Side-chain substitutions in a nanobody directed at the signal recognition particle 19 kDa protein

The nanobody covers a surface of the Thermogladius calderae signal recognition particle 19 kDa protein where helices meet adjoining loops, and where hydrophobic side chains lie among charged ones. All structures here are computer models, and every effect on binding is predicted from them rather than measured.

Target sequence: MSREYEKRKVVIYPHYIDCSSTRSEGRRVPKSLCVPNPTLEEIEKAARRLGFEVEVEADKKYPRMWRKAGRVVVNKVFSKTRLLKLISMELKKTRG

Starting nanobody sequence: QVQLVESGGGSVQAGGSLRLSCAASGSISSFHTLGWFRQAPGKEREGVAALYTKLNIPYYANSVKGRFTVSLDNAKNTVYLQMNSLKPEDTALYYCAASSRVVSISDGPSAWNYWGQGTQVTVSA

This is the structural model for those sequences.
């Protein structure tokens, strides 16, 4: 019996965690876990402190300012829901 | 420098149980992931179970869910694999593994930094 190993990634946008986003605007964590205006750098550092392998992808297309929302990409180990909760908790610790 | 030493392998009849141990020579808390792989003759080494050490979160291959349990004893610097309801297809050389990063058992063996030498588990019909 063979097993197929597949490397998968989870994409995290700041609006998934942002207190200023509503659920319909894309927030994926409850308000009890949200963080106001999280930056890509803060999310990257939080994921790295948790031990994840992390890449940051920024949108560099200059004429599309409203498309500046970059994203953080990590190896999939946990569900997106669990990962977002872990990162949100880590961000809250950092912000104090 | 970290060394991983497995123990607890052996022979058992189908339906039986075994507990594998993996003792670490260095601080086991320095790893984000501790896990177990296995390799049957003629097959690729495959992930079985792993533990995210920061929050003690286990995860398993589908083939062993509900039968195997991974756990950590920080005081003894040892990770365990409790194997229940064993089947002949569980027969393999079992390896303890560790990573300095959070990794998936689905990422394959190359994502893991440290390996034990293995302990044989044989399950007879």
């Amino acid at each position: 019996m063979s097993r197929e190993y597949e490397k998968r990634k989870v994409v995290i946008y700041p609006h998934y965690i942002d207190c200023s986003s509503t659920r319909s605007e894309g927030r994926r964590v409850p308000k009890s876990l949200c963080v106001p205006n999280p930056t890509l750098e803060e999310i990257e550092k939080a994921a790295r402190r948790l031990g994840f392998e992390v890449e940051v992808e920024a949108d560099k297309k200059y004429p599309r300012m409203w498309r500046k929302a970059g994203r953080v990409v990590v190896n999939k180990v946990f569900s997106k829901t669990r990962l977002l909760k872990l990162i949100s908790m880590e961000l809250k610790k950092t912000r104090g | 420098q970290v060394q991983l030493v497995e123990s607890g392998g052996g022979s058992v009849q189908a339906g039986g149980s075994l507990r594998l141990s993996c003792a670490a020579s260095g601080s086991i808390s320095s790893f984000h992931t501790l896990g177990w792989f296995r390799q049957a003759p003629g097959k690729e080494r495959e992930g079985v179970a792993a533990l995210y050490t920061k929050l003690n979160i286990p995860y398993y291959a589908n083939s062993v869910k509900g039968r195997f349990t991974v756990s950590l004893d920080n005081a003894k610097n040892t990770v365990y694999l409790q194997m229940n309801s064993l089947k002949p297809e569980d027969t393999a050389l079992y390896y303890c593994a560790a990573s300095s990063r959070v990794v998936s058992i689905s990422d394959g063996p190359s994502a893991w930094n440290y390996w034990g030498q293995g302990t044989q588990v044989t399950v007879s019909a």

Residues are numbered sequentially along each chain, not by an antibody scheme. Substitutions are always in the nanobody, and target residues are labelled as such. Each candidate is built from and compared with the parent sequence, the best design up to that point.

The V102M candidate is expected to be a much weaker binder. In the parent sequence, V102 of CDR3 sits against target G51, F52 and V77 and forms a main-chain hydrogen bond with that glycine. With methionine, no reliable complex is modelled. The longer side chain may not fit where the two backbones approach so closely.

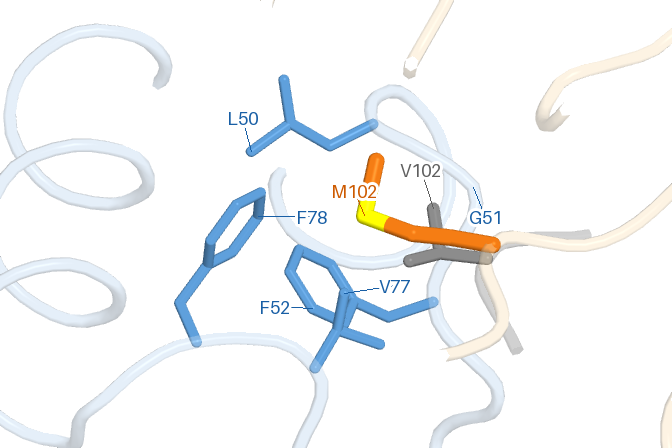
V102M beside target L50, G51, F52, V77 and F78, with the old side chain in gray, the new one in orange and target residues in blue. The close-ups each come from a single predicted structure, whose polar contacts are dashed; some don't hold up in repeat predictions, and the text doesn't count them.

Combining Y52I, I57V and I105F gives a large predicted loss. In CDR2, Y52 normally lies against target F78 and hydrogen-bonds to the backbone of target L50, while I57 touches target R82. I105 in CDR3 has no consistent partner. The candidate cannot be placed with confidence, and although shrinking both CDR2 side chains is a plausible cause, the three effects cannot be separated.

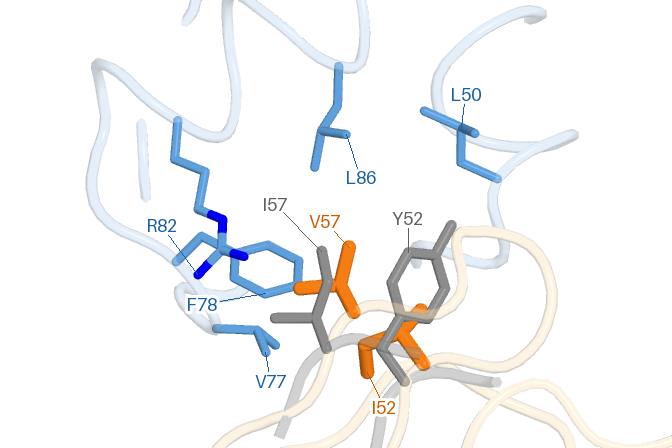
Y52I and I57V with target L50, V77, F78, R82 and L86.

Y52K alone greatly underperforms in silico. Its binding mode is uncertain, so no new contacts can be assigned. A flexible, charged lysine is probably a poor replacement for an aromatic ring next to target L50 and F78.

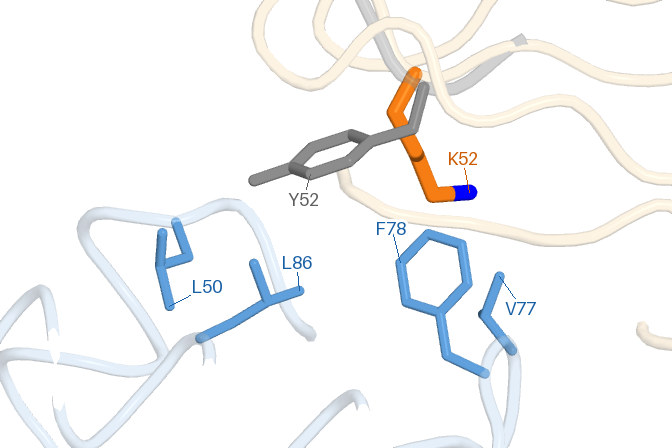
Y52K, laid onto the parent's pose, with target L50, V77, F78 and L86.

For V102Y, the prediction is a large loss. As with methionine, the model finds no dependable arrangement to replace the valine's fit against target G51, F52 and V77. Two chemically different enlargements now suggest that space here is limited.

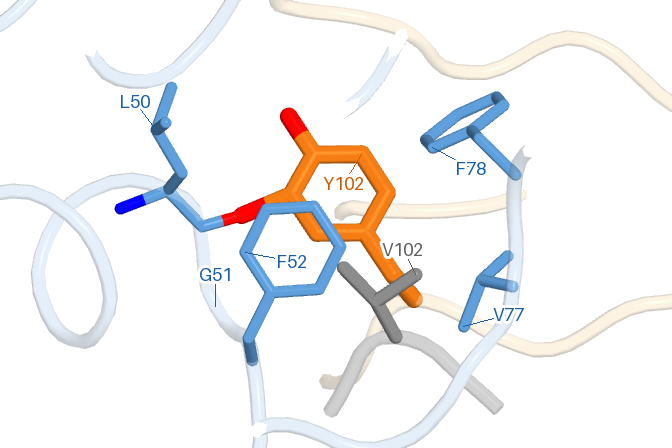
V102Y with target L50, G51, F52, V77 and F78.

A candidate carrying L55V, S106D and N113D is expected to be a weaker binder. The shorter V55 in CDR2 still reaches target L86. In CDR3, where neither original residue had a regular partner, D106 only grazes target R8 and D113 stays free. Nanobody Y52 gains contact with target V77 but loses its hydrogen bond, and Y59 leaves target V77 and F78. CDR2 may be seated less well, though no single substitution can be blamed.

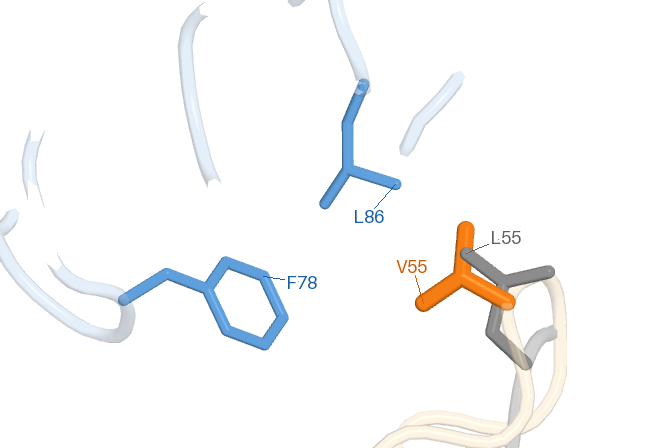
L55V with target F78 and L86.

S104H leaves predicted binding about the same. Serine and histidine at this CDR3 position both rest against target V77, so the ring is accommodated without finding another partner. The parent sequence is kept.

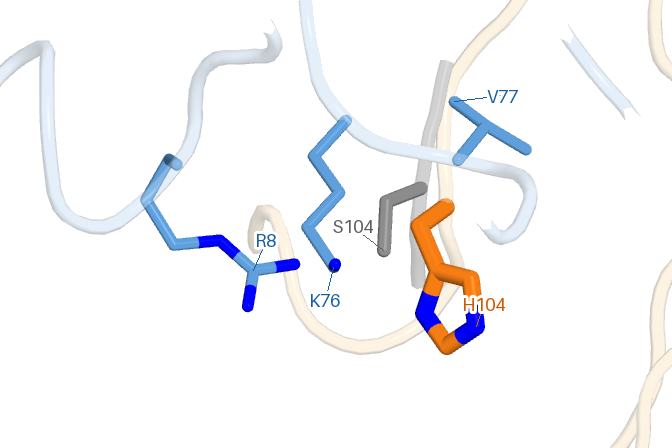
S104H with target R8, K76 and V77.

With K54E, the nanobody underperforms in silico. This CDR2 residue touches target L50 before and after, but the glutamate brings a negative charge close to target E90, and nanobody Y59 loses contact with target F78. Repulsion between the acidic groups is a likely explanation.

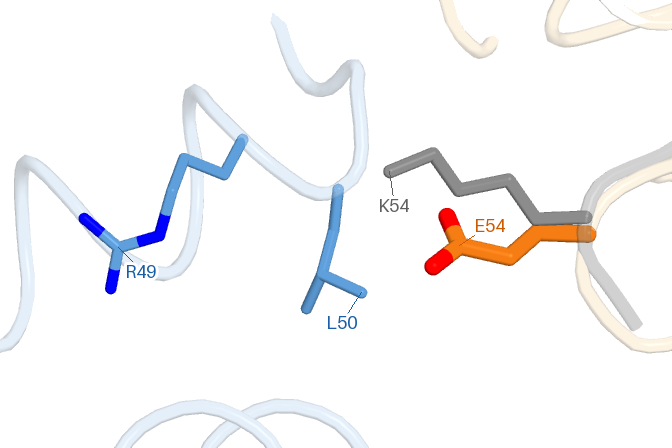
K54E with target R49 and L50.

Together, K54F, S104W and G108V produce a large predicted loss. The parent's K54 meets target L50 and its S104 meets target V77, whereas G108 in CDR3 has no lasting contact. All three replacements add hydrophobic bulk, which could crowd the interface or reshape CDR3. No trustworthy complex is available to distinguish these possibilities.

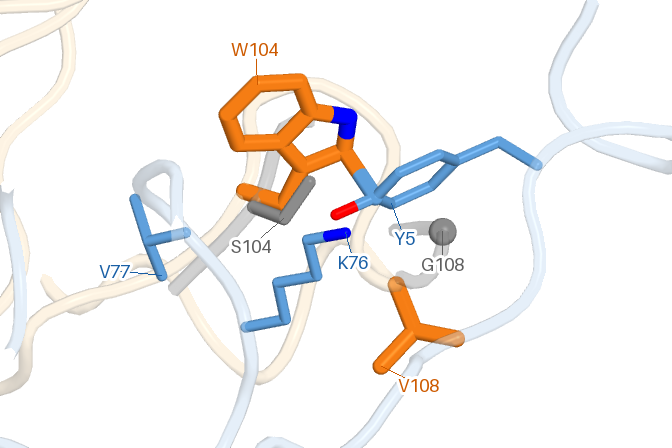
S104W and G108V with target Y5, K76 and V77.

The I57W candidate performs on a par with the parent sequence in silico and is not retained. Where isoleucine touches target R82, tryptophan also covers target F78 and L86, and nanobody Y52 now reaches that leucine too. There appears to be room for a large ring, but the broader contact brings no predicted benefit.

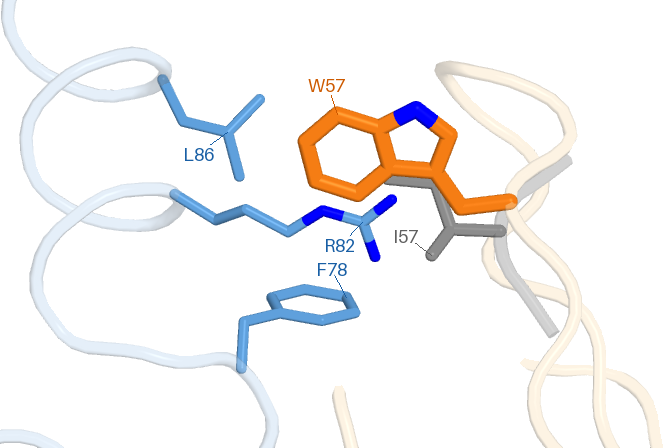
I57W with target F78, R82 and L86.

R101H, S106W and G108Y jointly make little predicted difference. In CDR3, H101 keeps the arginine's contact with target E53 without placing a like charge near target R48. W106 brushes target R8, and the previously unengaged position 108 now lies against target Y5 and E6, hydrogen-bonding to the backbone of the former. Nanobody Y59 loses target F78. The contacts do not make clear why these apparent gains leave the outcome level, and the parent sequence stands.

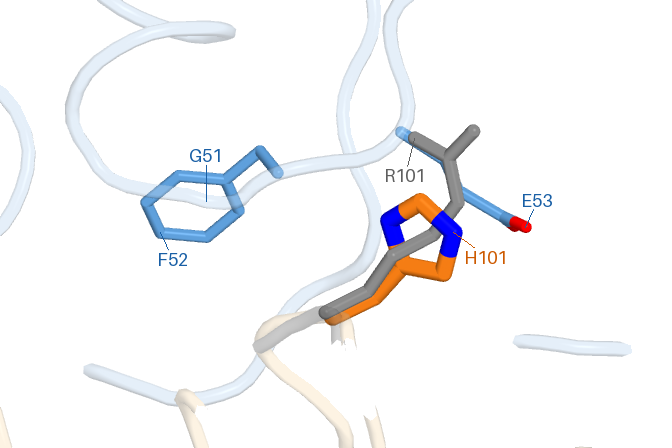
R101H with target G51, F52 and E53.

Predicted binding is essentially unchanged by D107T, which is not carried forward. This CDR3 residue trades a marginal contact with target N75 for an equally marginal one with target Y5, while nanobody S104 slips off target V77. The acidic group seems to matter little in this setting.

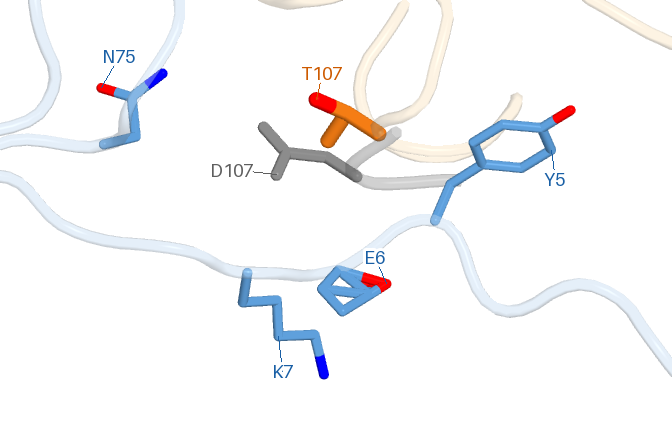
D107T with target Y5, E6, K7 and N75.

The combination of Y52L, S106I and D107L is expected to be a far weaker binder. The model cannot settle on a bound arrangement. Positions 106 and 107 are peripheral and have accepted other residues, so suspicion falls on losing the Y52 ring beside target F78, although this candidate does not isolate it.

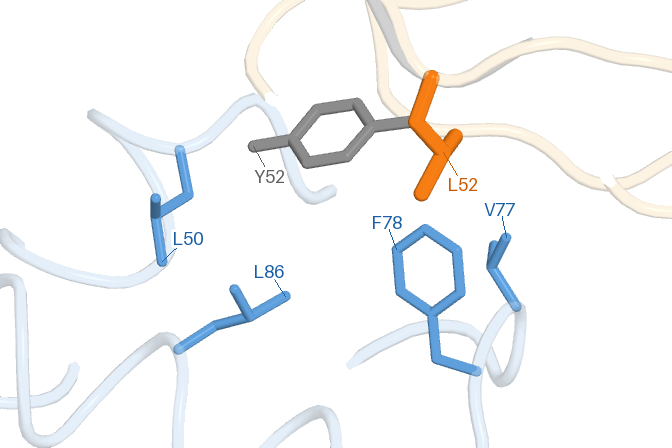
Y52L, laid onto the parent's pose, with target L50, V77, F78 and L86.

H32F yields a predicted gain and becomes the parent sequence. In CDR1, histidine touches target G51 and hydrogen-bonds to the backbone of target L50. Phenylalanine gives up that bond and lies against both residues, while nanobody S104 loses contact with target V77. Nonpolar coverage of this helix end appears to be worth more than the hydrogen bond, perhaps because a polar ring must shed water to bind.

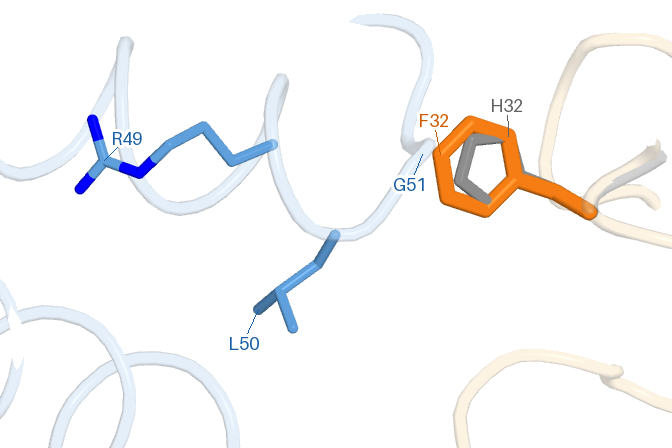
H32F with target R49, L50 and G51.

Adding S100Y, R101L and G108D gives a candidate that outperforms the new parent sequence in silico, and all three are carried forward. Positions 100 and 108 in CDR3 have no persistent target contact before or after. L101 only skims target G51, F52 and E53, where arginine rested against the glutamate, and nanobody I57 loses target R82. These contacts do not explain the gain. A change in loop shape or reduced positive charge near a fairly basic target could contribute.

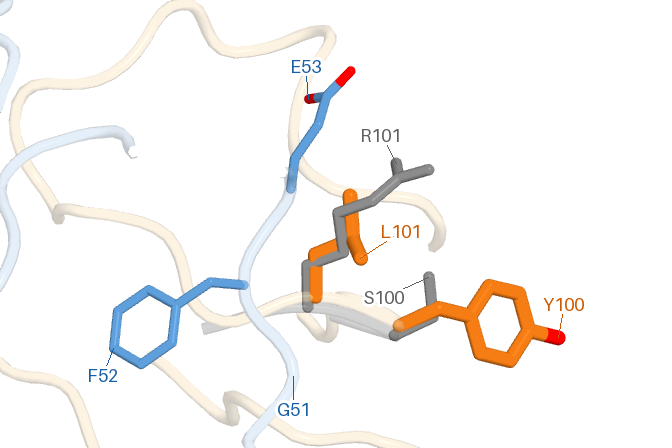
R101L and S100Y with target G51, F52 and E53.

With P58T, V102T and S106F, the nanobody is expected to be a stronger binder, and this candidate becomes the parent sequence. T102 retains the valine's contacts and its main-chain bond to target G51. It adds contact with target F78, a hydrogen bond to the backbone of target L50 and another through its own backbone to target N75. Threonine has nearly the shape of valine but carries a hydroxyl, which may suit a tight site lined with backbone groups. Position 58 in CDR2 stays off the target, and F106 lightly touches target Y5 and R8, much as serine skirted target E4, Y5 and E6.

The nanobody also shifts as a whole. Its F32 reaches target R49, Y52 reaches target V77 and L55 reaches target F78, while Y52 loses its hydrogen bond, K54 leaves target L50 and Y59 leaves target V77. V102T is the most visible contributor, but the predicted gain belongs to the set.

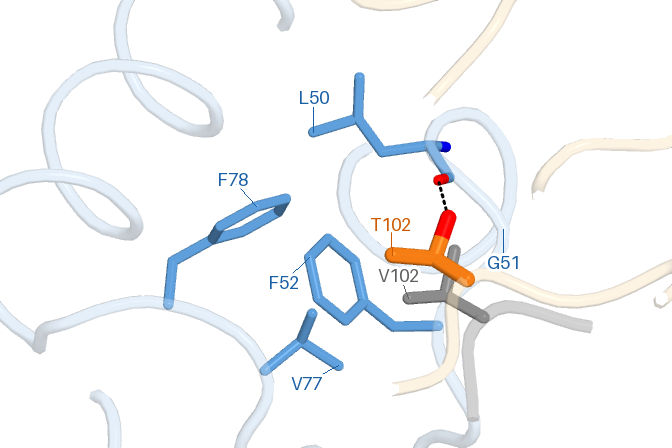
V102T with target L50, G51, F52, V77 and F78.

A large predicted loss follows from Y52L, L55H and V103A. In the parent sequence, Y52 covers target V77 and F78, L55 covers target F78 and L86, and V103 in CDR3 grazes target N75 and V77. The candidate has no well-defined bound position. Removing a ring and making its neighbour more polar probably undermines the fit to this hydrophobic patch.

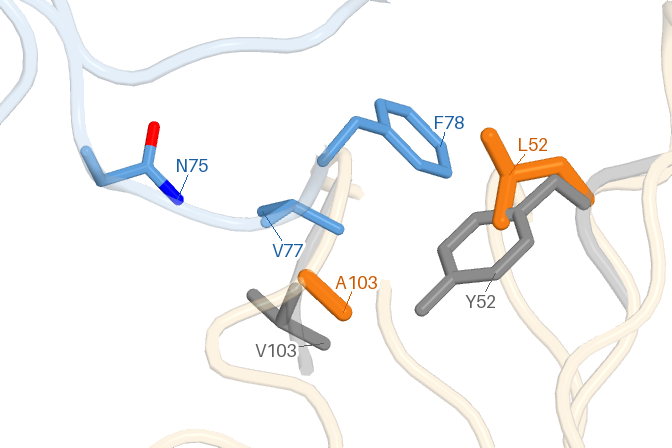
V103A and Y52L, laid onto the parent's pose, with target N75, V77 and F78.

The candidate with L55I, T102L and F106Q underperforms in silico. I55 keeps the contacts with target F78 and L86, and Q106 remains peripheral. L102 preserves the main-chain bonds to target G51 and N75 and touches target L50, but it cannot make the hydroxyl's bond to that residue and loses target F78. Nanobody F32, I57 and L101 also lose target R49, L86 and E53, respectively. The pattern is consistent with a preference for a small residue at 102, without proving it.

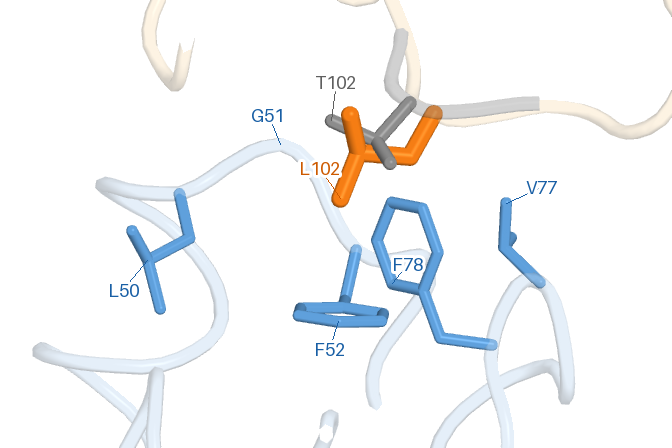
T102L with target L50, G51, F52, V77 and F78.

Substituting L101I, S104Q and F106M leads to a predicted loss. I101 rests against target E53 as leucine now does, Q104 makes firmer contact with target V77 than serine, and M106 just reaches target Y5. Nanobody L55 gains target L50, but T102 loses target F78. A small displacement of CDR3 may be responsible, though the contacts give no clear explanation.

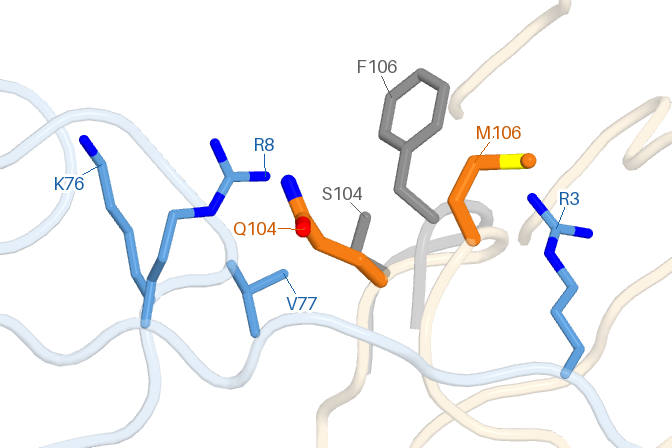
S104Q and F106M with target R3, R8, K76 and V77.

The best design overall carries H32F, P58T, S100Y, R101L, V102T, S106F and G108D. It is expected to be a much stronger binder than the starting nanobody, and its interface is modelled with confidence.

Final nanobody sequence: QVQLVESGGGSVQAGGSLRLSCAASGSISSFFTLGWFRQAPGKEREGVAALYTKLNITYYANSVKGRFTVSLDNAKNTVYLQMNSLKPEDTALYYCAASYLTVSIFDDPSAWNYWGQGTQVTVSA

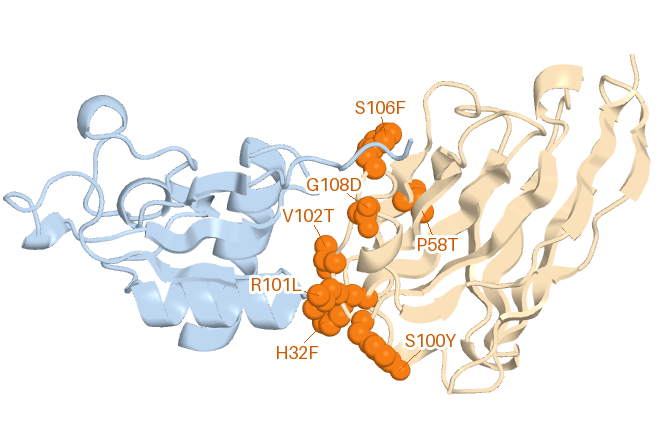
The final complex, with the target in pale blue, the nanobody in pale orange and side chains that differ from the start as orange spheres.

For this target, the predictions favor a small, branched residue at nanobody position 102, fitted against target G51, F52, V77 and F78. The best design uses threonine, which also hydrogen-bonds to the backbone of target L50. They favor phenylalanine at 32, over target R49, L50 and G51, and tyrosine at 52, against target V77 and F78. Hydrophobic L55 and I57 complete the cover of target F78, R82 and L86. At the rim, nanobody L101 meets target E53 and D108 meets target Y5, though neither has a separately established benefit.

The predictions argue against long or bulky side chains at 102, an acidic residue at 54 near target E90, and the non-aromatic replacements tried at 52, each of which accompanies a large loss. Extra bulk at 57 or 104 brings no predicted gain on its own, so a close fit around target L50, G51, V77 and F78 appears to matter more than a wider area of contact.